Designing a nanobody against a Paenibacillus CBS domain-containing protein

The target is a CBS domain-containing protein from Paenibacillus.

Target sequence: MQIIEVMTRQVQTCQTSDPVEKAAKIMEQGNVGAVPIVDQAGRLTGIMTDRDIVLRGVAKNKDLRMTTCEELMTGEVKCCEPHTEIHEAANMLAQHQIRRLPVVDNQGRLVGICAIGDLAVRDIYINESGEALNQISKGSGTIQ

Starting nanobody, numbered sequentially along the chain: EVQLVESGGGLVQAGGSLRLSCVASGITFGNGLLAWYRQPPGNERDWVATIMSSRTYYADSVKGRFTVSRDNAKNTLYLQMNSLEPEDTATYYCWDARSNIWGQGTLVTVSS

Co-folded model of the target and the binder:
Amino acid sequence: MQIIEVMTRQVQTCQTSDPVEKAAKIMEQGNVGAVPIVDQAGRLTGIMTDRDIVLRGVAKNKDLRMTTCEELMTGEVKCCEPHTEIHEAANMLAQHQIRRLPVVDNQGRLVGICAIGDLAVRDIYINESGEALNQISKGSGTIQ
Amino acid sequence: EVQLVESGGGLVQAGGSLRLSCVASGITFGNGLLAWYRQPPGNERDWVATIMSSRTYYADSVKGRFTVSRDNAKNTLYLQMNSLEPEDTATYYCWDARSNIWGQGTLVTVSS
Repeated sequence: MQIIEVMTRQVQTCQTSDPVEKAAKIMEQGNVGAVPIVDQAGRLTGIMTDRDIVLRGVAKNKDLRMTTCEELMTGEVKCCEPHTEIHEAANMLAQHQIRRLPVVDNQGRLVGICAIGDLAVRDIYINESGEALNQISKGSGTIQ
Repeated sequence: EVQLVESGGGLVQAGGSLRLSCVASGITFGNGLLAWYRQPPGNERDWVATIMSSRTYYADSVKGRFTVSRDNAKNTLYLQMNSLEPEDTATYYCWDARSNIWGQGTLVTVSS
């Protein structure tokens, strides 16, 4: 089973020039801890996390309305391709201790996102040991 | 009109504990980004702790001693402060990122 079969296709994003406040609002409204950052062509250029906003923004007394996503985002983004097998994607989430994995096409354009919840529907869950288990588990520990 | 009101400050001996509260009116906190800051006498305002959704973050100087939490039923942000030190003496402020509103502050004095 490939990630394209389970991934979320309607993904809210920010551009590098958008204010960090926009990313924070997307996180609050969608109850998510990460927002993909894209360029004008839709190519994935980074990811904004709640940790980025807090430790690089709030903790540094930055004005979230005047600070851009490019200034605070994580530029080294863990992502996968639509044909990635779901157990491989689960291992990537566990290995990197992230809850959301952007899915990009062969041109680097964002085509979806895979969350732990998307994999849990398939009787797969992630634990800190990095092994996918064929058992539904609510409250599995992750970071991000 | 959005208002944030801090309470729970006071005089406490070193090693003691206090629990600060910040009650909001005019807005519902929800899963939004909320923070505690503090301003020691004669110094700049420093970040203390943040809660965003279910994740919490702390300044190194308070990690392990302070706990931030919220009660959405009471529309209240909390800061539990344990093992207080004289260096924790400051006016503590609540901040809401969505409204960009600060409270008026509550004074905490830790005596040796």

All structures and binding changes here are computed predictions rather than experimental observations.

Should Gly32Tyr be a priority when choosing binders to make? In the parent, meaning the best design so far, Gly32 of CDR1 only grazes the target's Glu28. There is no particular reason to favor the edit, as predicted binding is about the same. The tyrosine rests against the target's Lys25 and Glu28, but this extra contact seems to add little. The parent stays.

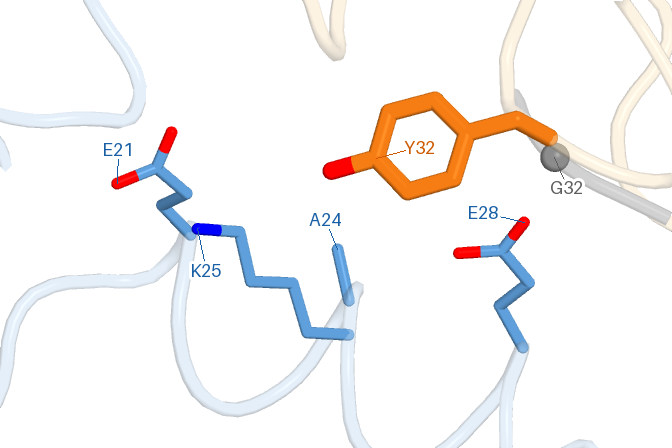
Gly32Tyr, with the old residue in gray, the new side chain in orange and the target's Glu21, Ala24, Lys25 and Glu28 in blue. Each close-up shows one of several predicted models, with close polar atoms joined by dashes; only those that persist from model to model count as bonds in the text.

Is binding lost with Gly32Glu, which puts an acid on that same glycine site beside the target's Glu28? No, it is predicted to be roughly preserved, and the parent is unchanged. The glutamate and the binder's Asn31 both touch Glu28, at the price of bringing two negative charges together. Since a ring and an acid are both tolerated, position 32 probably contributes little.

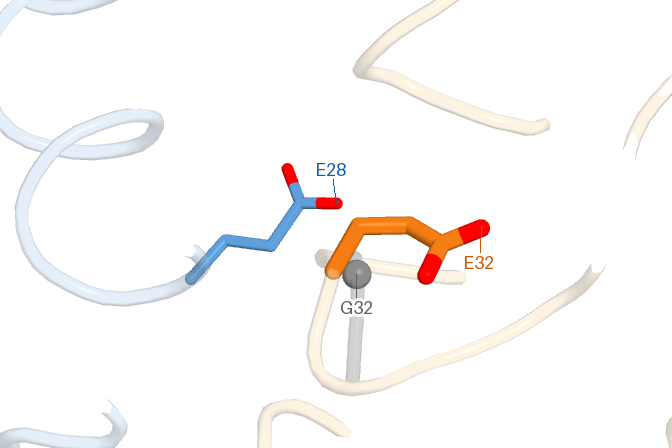
Gly32Glu with the target's Glu28.

Could you say whether Arg55Leu is a favorable change? The binder's Arg55, in CDR2, forms a salt bridge with the target's Asp50 and lies near the like-charged Arg99 of the target. The edit is predicted to be strongly unfavorable and is dropped. No reliable bound arrangement emerges. Leucine cannot pair with a carboxylate, so the missing salt bridge is a likely part of the cause.

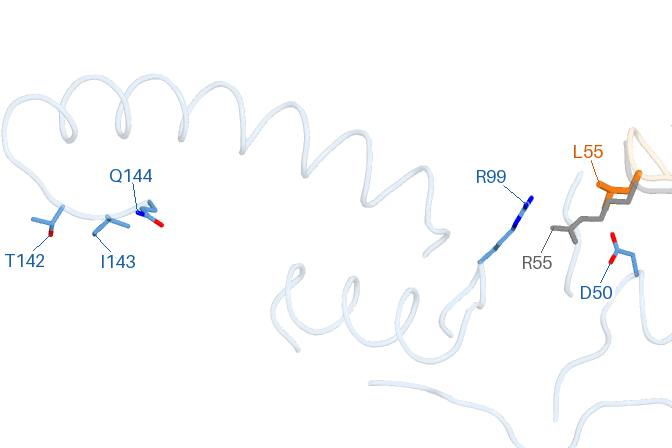
Arg55Leu with the target's Asp50, Arg99, Thr142, Ile143 and Gln144.

Does Leu33Glu deserve priority? The binder's Leu33, in CDR1, sits against Val58 on a target helix. No, predicted binding falls sharply, and leucine stays. The variant cannot be placed on the target with confidence. A charged group pressed against valine would give up water without gaining a partner, which may explain the result.

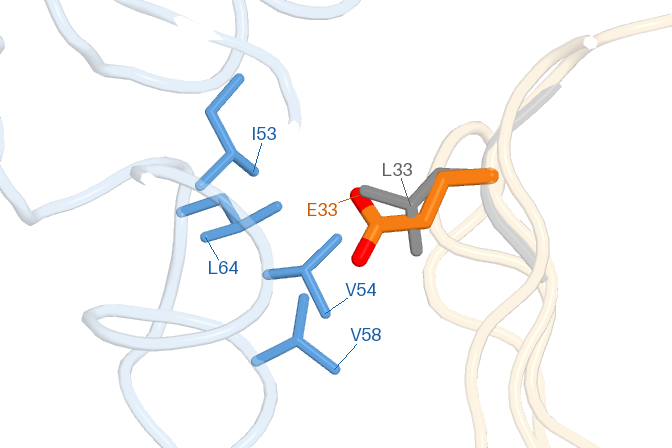
Leu33Glu laid onto the parent's pose, with the target's Ile53, Val54, Val58 and Leu64.

Is binding lost with Leu33Arg, which puts a positive charge in place of the leucine touching the target's Val58? Yes, the predicted decline is large, and the edit is discarded. Again there is no dependable pose. With both charges faring badly, this spot appears to need a nonpolar side chain.

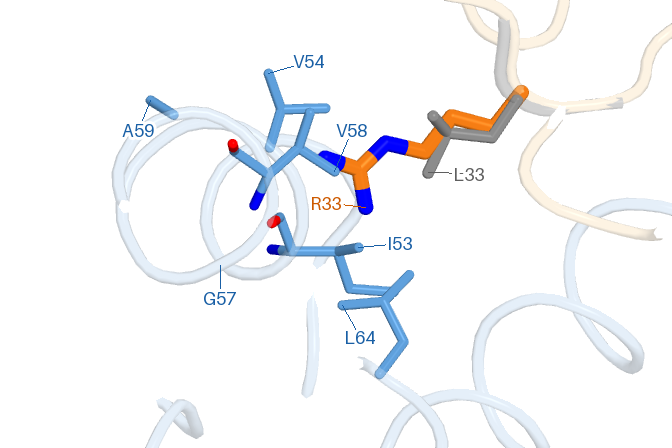
Leu33Arg laid onto the parent's pose, with the target's Ile53, Val54, Gly57, Val58, Ala59 and Leu64.

Is Arg55Gly, which removes the side chain bridging to the target's Asp50, favorable for binding? No, it is predicted to be unfavorable, so arginine remains. Glycine scarcely reaches Asp50. The binder's Ser54 now hydrogen-bonds to that aspartate and its Met52 meets the target's Val54, but these contacts apparently cannot replace the charge pair.

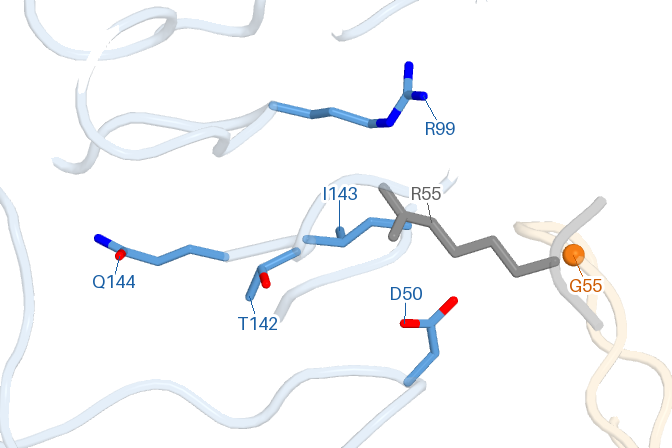
Arg55Gly with the target's Asp50, Arg99, Thr142, Ile143 and Gln144.

Should Tyr57Phe be prioritized? The binder's Tyr57, in CDR2, lies against the target's Asp50, Arg51, Val54 and Leu55, with hydrogen bonds to Asp50 and the backbone of Arg51. Yes, predicted binding rises, and this design becomes the parent. Phenylalanine keeps contact with Asp50, Arg51 and Val54 while giving up Leu55 and the hydrogen bonds, and the binder's Arg55 settles against Asp50. Perhaps the hydroxyl costs more to bury than its bonding repays, or its removal lets the arginine fit better.

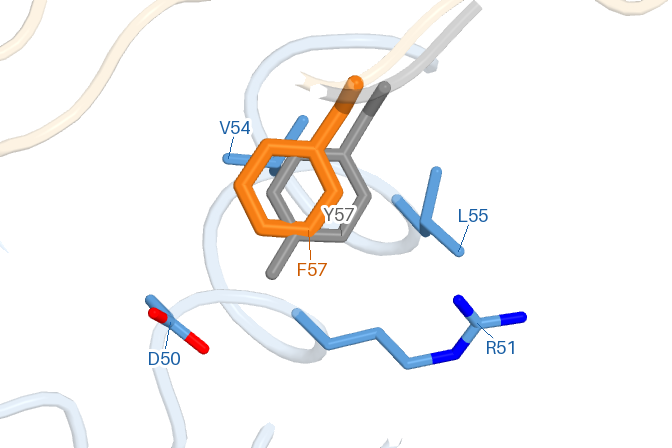
Tyr57Phe with the target's Asp50, Arg51, Val54 and Leu55.

Does binding drop with Met52His? The binder's Met52, in CDR2, nestles against the target's Ala24, Met27 and Asp50. Yes, it is predicted to drop steeply, and methionine is retained. Histidine still touches Met27 and Asp50, even hydrogen-bonding to the latter, but loses Ala24. The binder's Arg55 and Phe57 no longer sit snugly on Asp50, and Arg55 nears the target's Arg99. The binder's Leu33 also shifts from the target's Val58 to Ile53, while its Trp47 picks up Val58. A rigid, polar ring seems to unsettle a fit that flexible methionine allows.

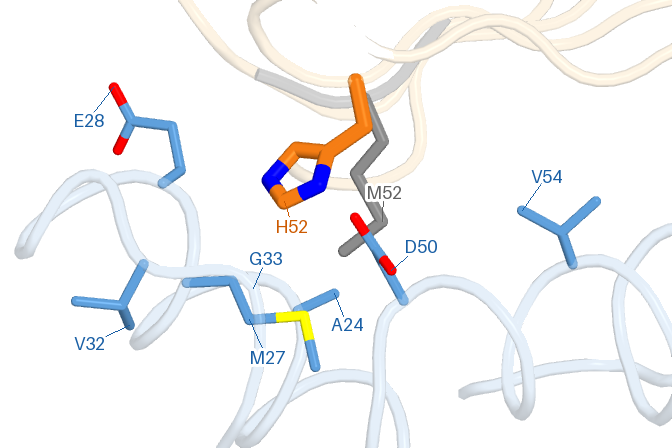
Met52His with the target's Ala24, Met27, Glu28, Val32, Gly33, Asp50 and Val54.

Would Ser53Glu be a favorable change? The binder's Ser53, in CDR2, only brushes the target's Met27, Glu28 and Asn31. No, the prediction is unfavorable, and the parent stands. The longer side chain brings its negative charge close to the target's Asp50, and repulsion is the likely cause.

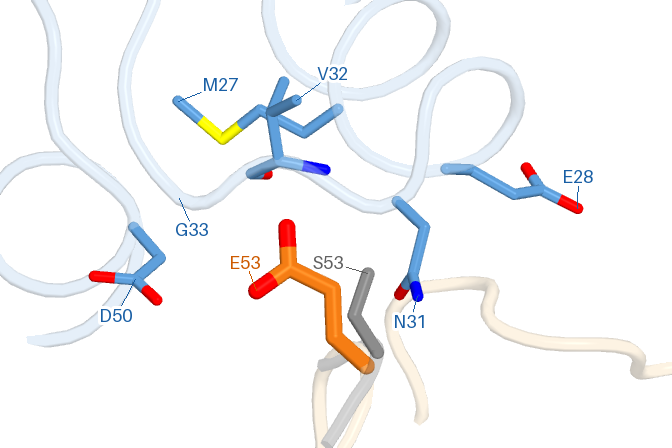
Ser53Glu with the target's Met27, Glu28, Asn31, Val32, Gly33 and Asp50.

Is Asn100Lys worth prioritizing? The parent's Asn100, in CDR3, makes light contact with Arg65 in a target loop. No, predicted binding falls, so the edit is left behind. Lysine gains a salt bridge to the target's Glu21, but also lies against the positive Arg65. That repulsion may outweigh the new pair, which shows why all neighboring charges need checking.

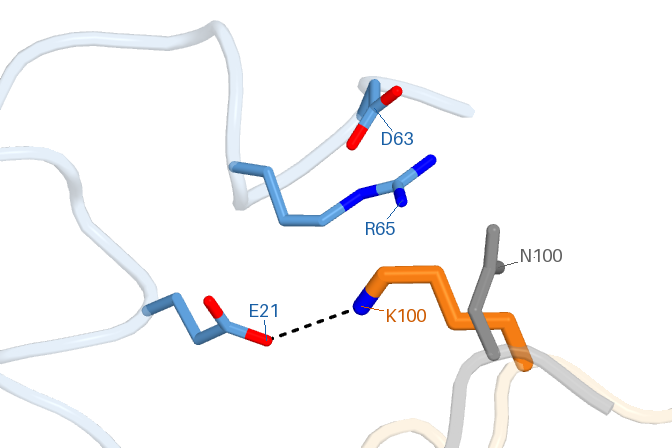
Asn100Lys with the target's Glu21, Asp63 and Arg65.

Is binding lost with Arg55Tyr? The parent's arginine both leans on the target's Asp50 and forms a salt bridge with it. Yes, a large loss is predicted, and the edit is rejected. As with leucine, no trustworthy pose results. Bulk and a hydroxyl appear to be no substitute for positive charge.

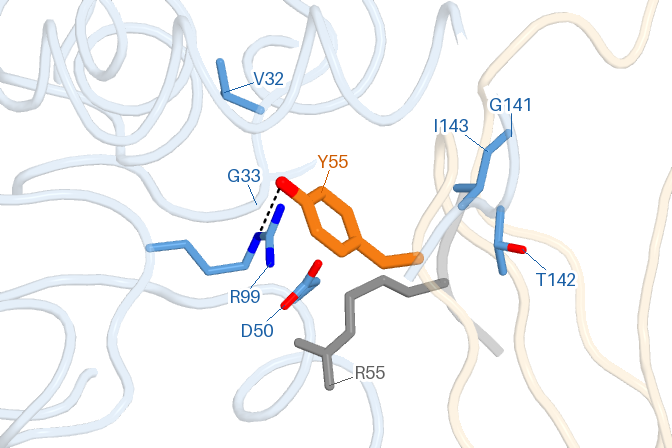
Arg55Tyr with the target's Val32, Gly33, Asp50, Arg99, Gly141, Thr142 and Ile143.

Can you say whether Ser54Gly is favorable? The parent's Ser54, in CDR2, has no consistent contact with the target. The edit is predicted to be neutral and is not carried forward. Glycine makes no lasting contact either, so there is probably little to gain or lose by trimming this side chain.

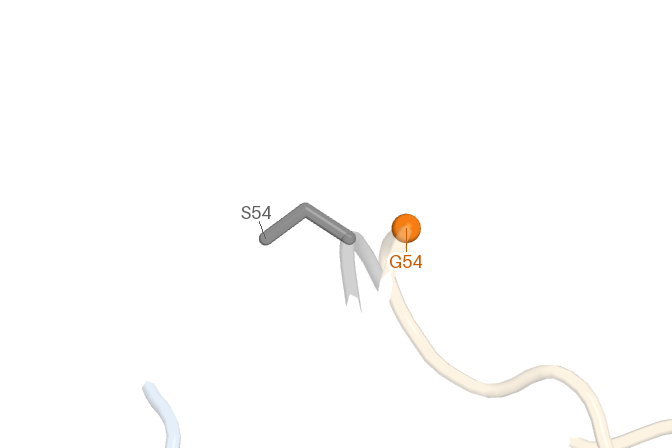
Ser54Gly, with no target residue close enough to be drawn.

Should priority go to Arg55Pro, which replaces the arginine paired with the target's Asp50? No, predicted binding falls, and the parent is kept. Proline makes only glancing contact with Asp50, and the binder's Met52 trades the target's Ala24 for Val54. The lost charge is again the likely cause. The contacts do not explain why proline and glycine cost less than leucine and tyrosine.

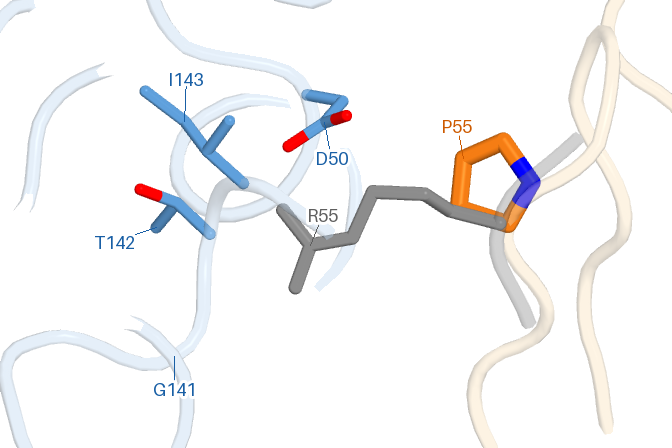
Arg55Pro with the target's Asp50, Gly141, Thr142 and Ile143.

Is binding lost with Ser53Arg, at the serine that skims the target's Met27, Glu28 and Asn31? No, it is predicted to improve, and the new parent carries Tyr57Phe + Ser53Arg. The arginine forms a salt bridge with the target's Asp50. It also lies along the target's loop residues Asn31 and Val32, hydrogen-bonding to Asn31 and to the backbone of Val32. Both substitutions at this position seem to feel the charge of Asp50, which repels glutamate and attracts arginine.

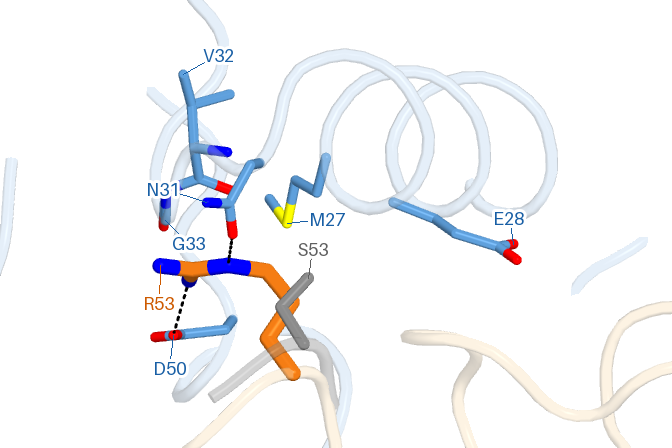
Ser53Arg with the target's Met27, Glu28, Asn31, Val32, Gly33 and Asp50.

Does Ala97Leu count as favorable? The binder's Ala97, in CDR3, just reaches Leu64 in a target loop. The prediction is neutral, neither helpful nor harmful, so alanine stays. Leucine makes fuller contact with Leu64, a chemically sensible pairing, and the contacts do not reveal why it brings no clear benefit.

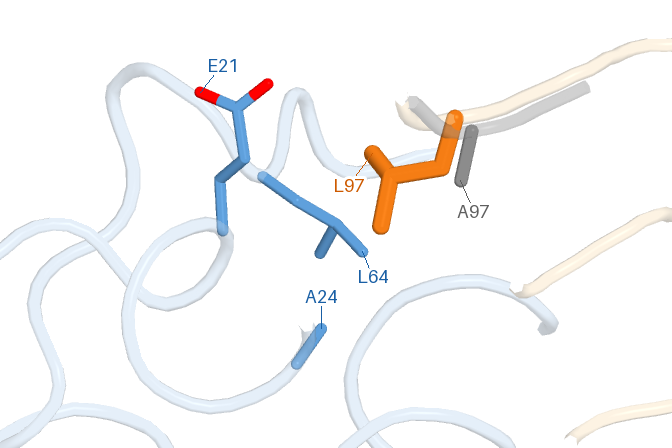
Ala97Leu with the target's Glu21, Ala24 and Leu64.

Should Arg55Lys move up the list of binders to make? In the current parent, Arg55 bridges to the target's Asp50, touches it and Ile143, and lies near the like-charged Arg51. There is no particular reason, since predicted binding hardly changes, and arginine is kept. Lysine preserves the contact and salt bridge with Asp50, without the Ile143 contact or the close approach to Arg51. This suggests that positive charge matters more here than arginine's exact shape.

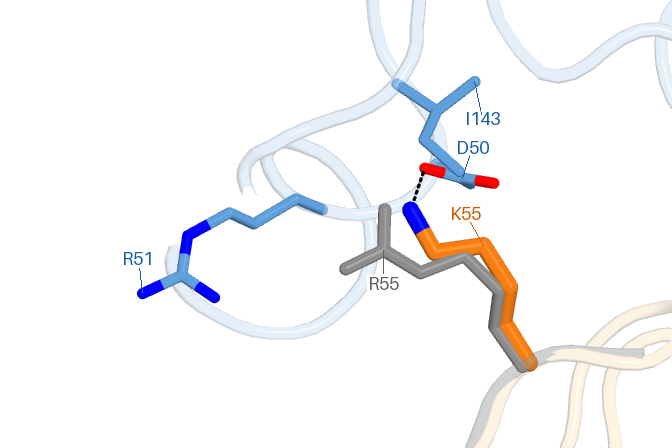
Arg55Lys with the target's Asp50, Arg51 and Ile143.

Does binding decline with Arg55Glu, which reverses the charge of the arginine touching the target's Asp50 and Ile143? Yes, it is predicted to decline, and the edit is set aside. Glutamate makes only faint contact with either residue and forms no salt bridge. The loss is smaller than with leucine or tyrosine, possibly because this parent's Arg53 offers Asp50 another partner, though that idea is untested.

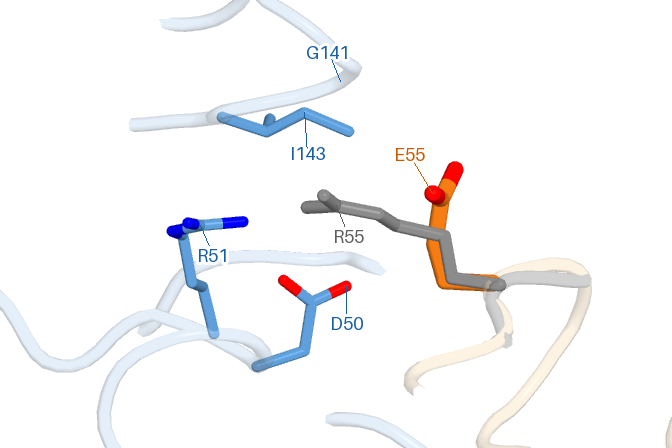
Arg55Glu with the target's Asp50, Arg51, Gly141 and Ile143.

Is Phe57Ser a favorable change? The binder's Phe57 covers the target's Asp50, Arg51 and Val54. No, it is predicted to be very unfavorable, and phenylalanine remains. The variant has no convincing placement on the target. Tyrosine and phenylalanine both support a bound pose, so the broad surface of the ring is probably what serine fails to supply.

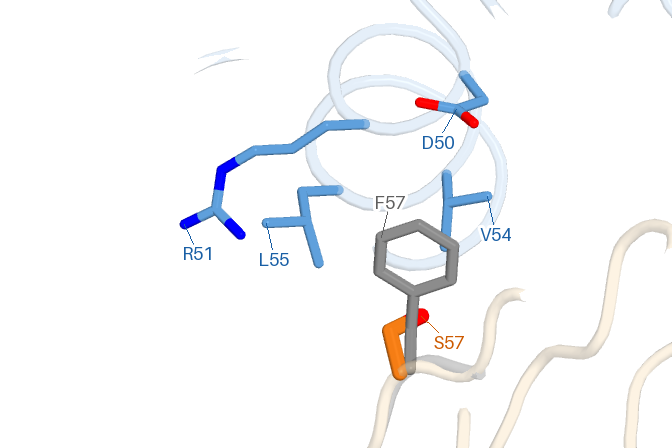
Phe57Ser laid onto the parent's pose, with the target's Asp50, Arg51, Val54 and Leu55.

The best design overall carries Ser53Arg + Tyr57Phe, each accepted in a separate step. It is predicted to bind far better than the starting nanobody, with a confidently modelled interface.

Final sequence: EVQLVESGGGLVQAGGSLRLSCVASGITFGNGLLAWYRQPPGNERDWVATIMRSRTFYADSVKGRFTVSRDNAKNTLYLQMNSLEPEDTATYYCWDARSNIWGQGTLVTVSS

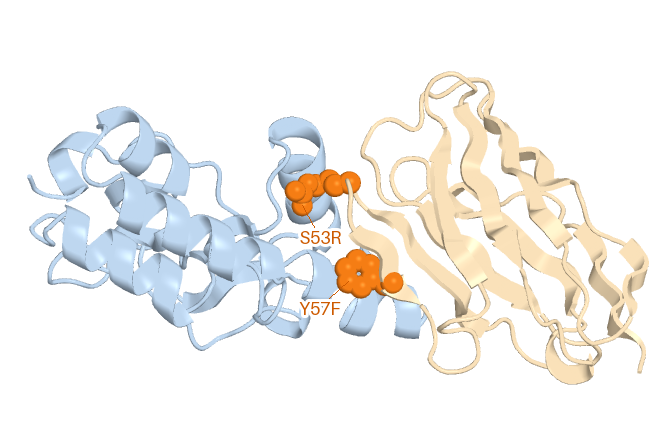
The whole final complex, with the target in pale blue, the binder in pale orange and the changed side chains, Arg53 and Phe57, as orange spheres.

The predictions favor a binder that meets the target's Asp50 with positive charge and covers the neighboring helical surface with nonpolar side chains. In CDR2, that means arginine at 53, which also reaches the target's Asn31 and Val32, and arginine or lysine at 55. Position 57 calls for an aromatic ring over the target's Asp50, Arg51 and Val54, with phenylalanine preferred to tyrosine. Methionine suits position 52, against the target's Ala24 and Met27, and leucine suits position 33, against its Val58.

The binder's Tyr37, Trp47, Thr50 and Trp95 complete the modelled cover of the target's Val54, Leu55, Val58 and Ala59, and the binder's Arg98 pairs with the target's Glu28. None of these is edited here, so their preferences remain untested. Binder positions 32, 54 and 97 tolerate the substitutions tried, without clear gain.

The predictions argue against either charge at binder position 33, histidine at 52, an acid at 53, loss of the positive charge at 55, a small polar residue at 57, and lysine at 100 beside the target's Arg65.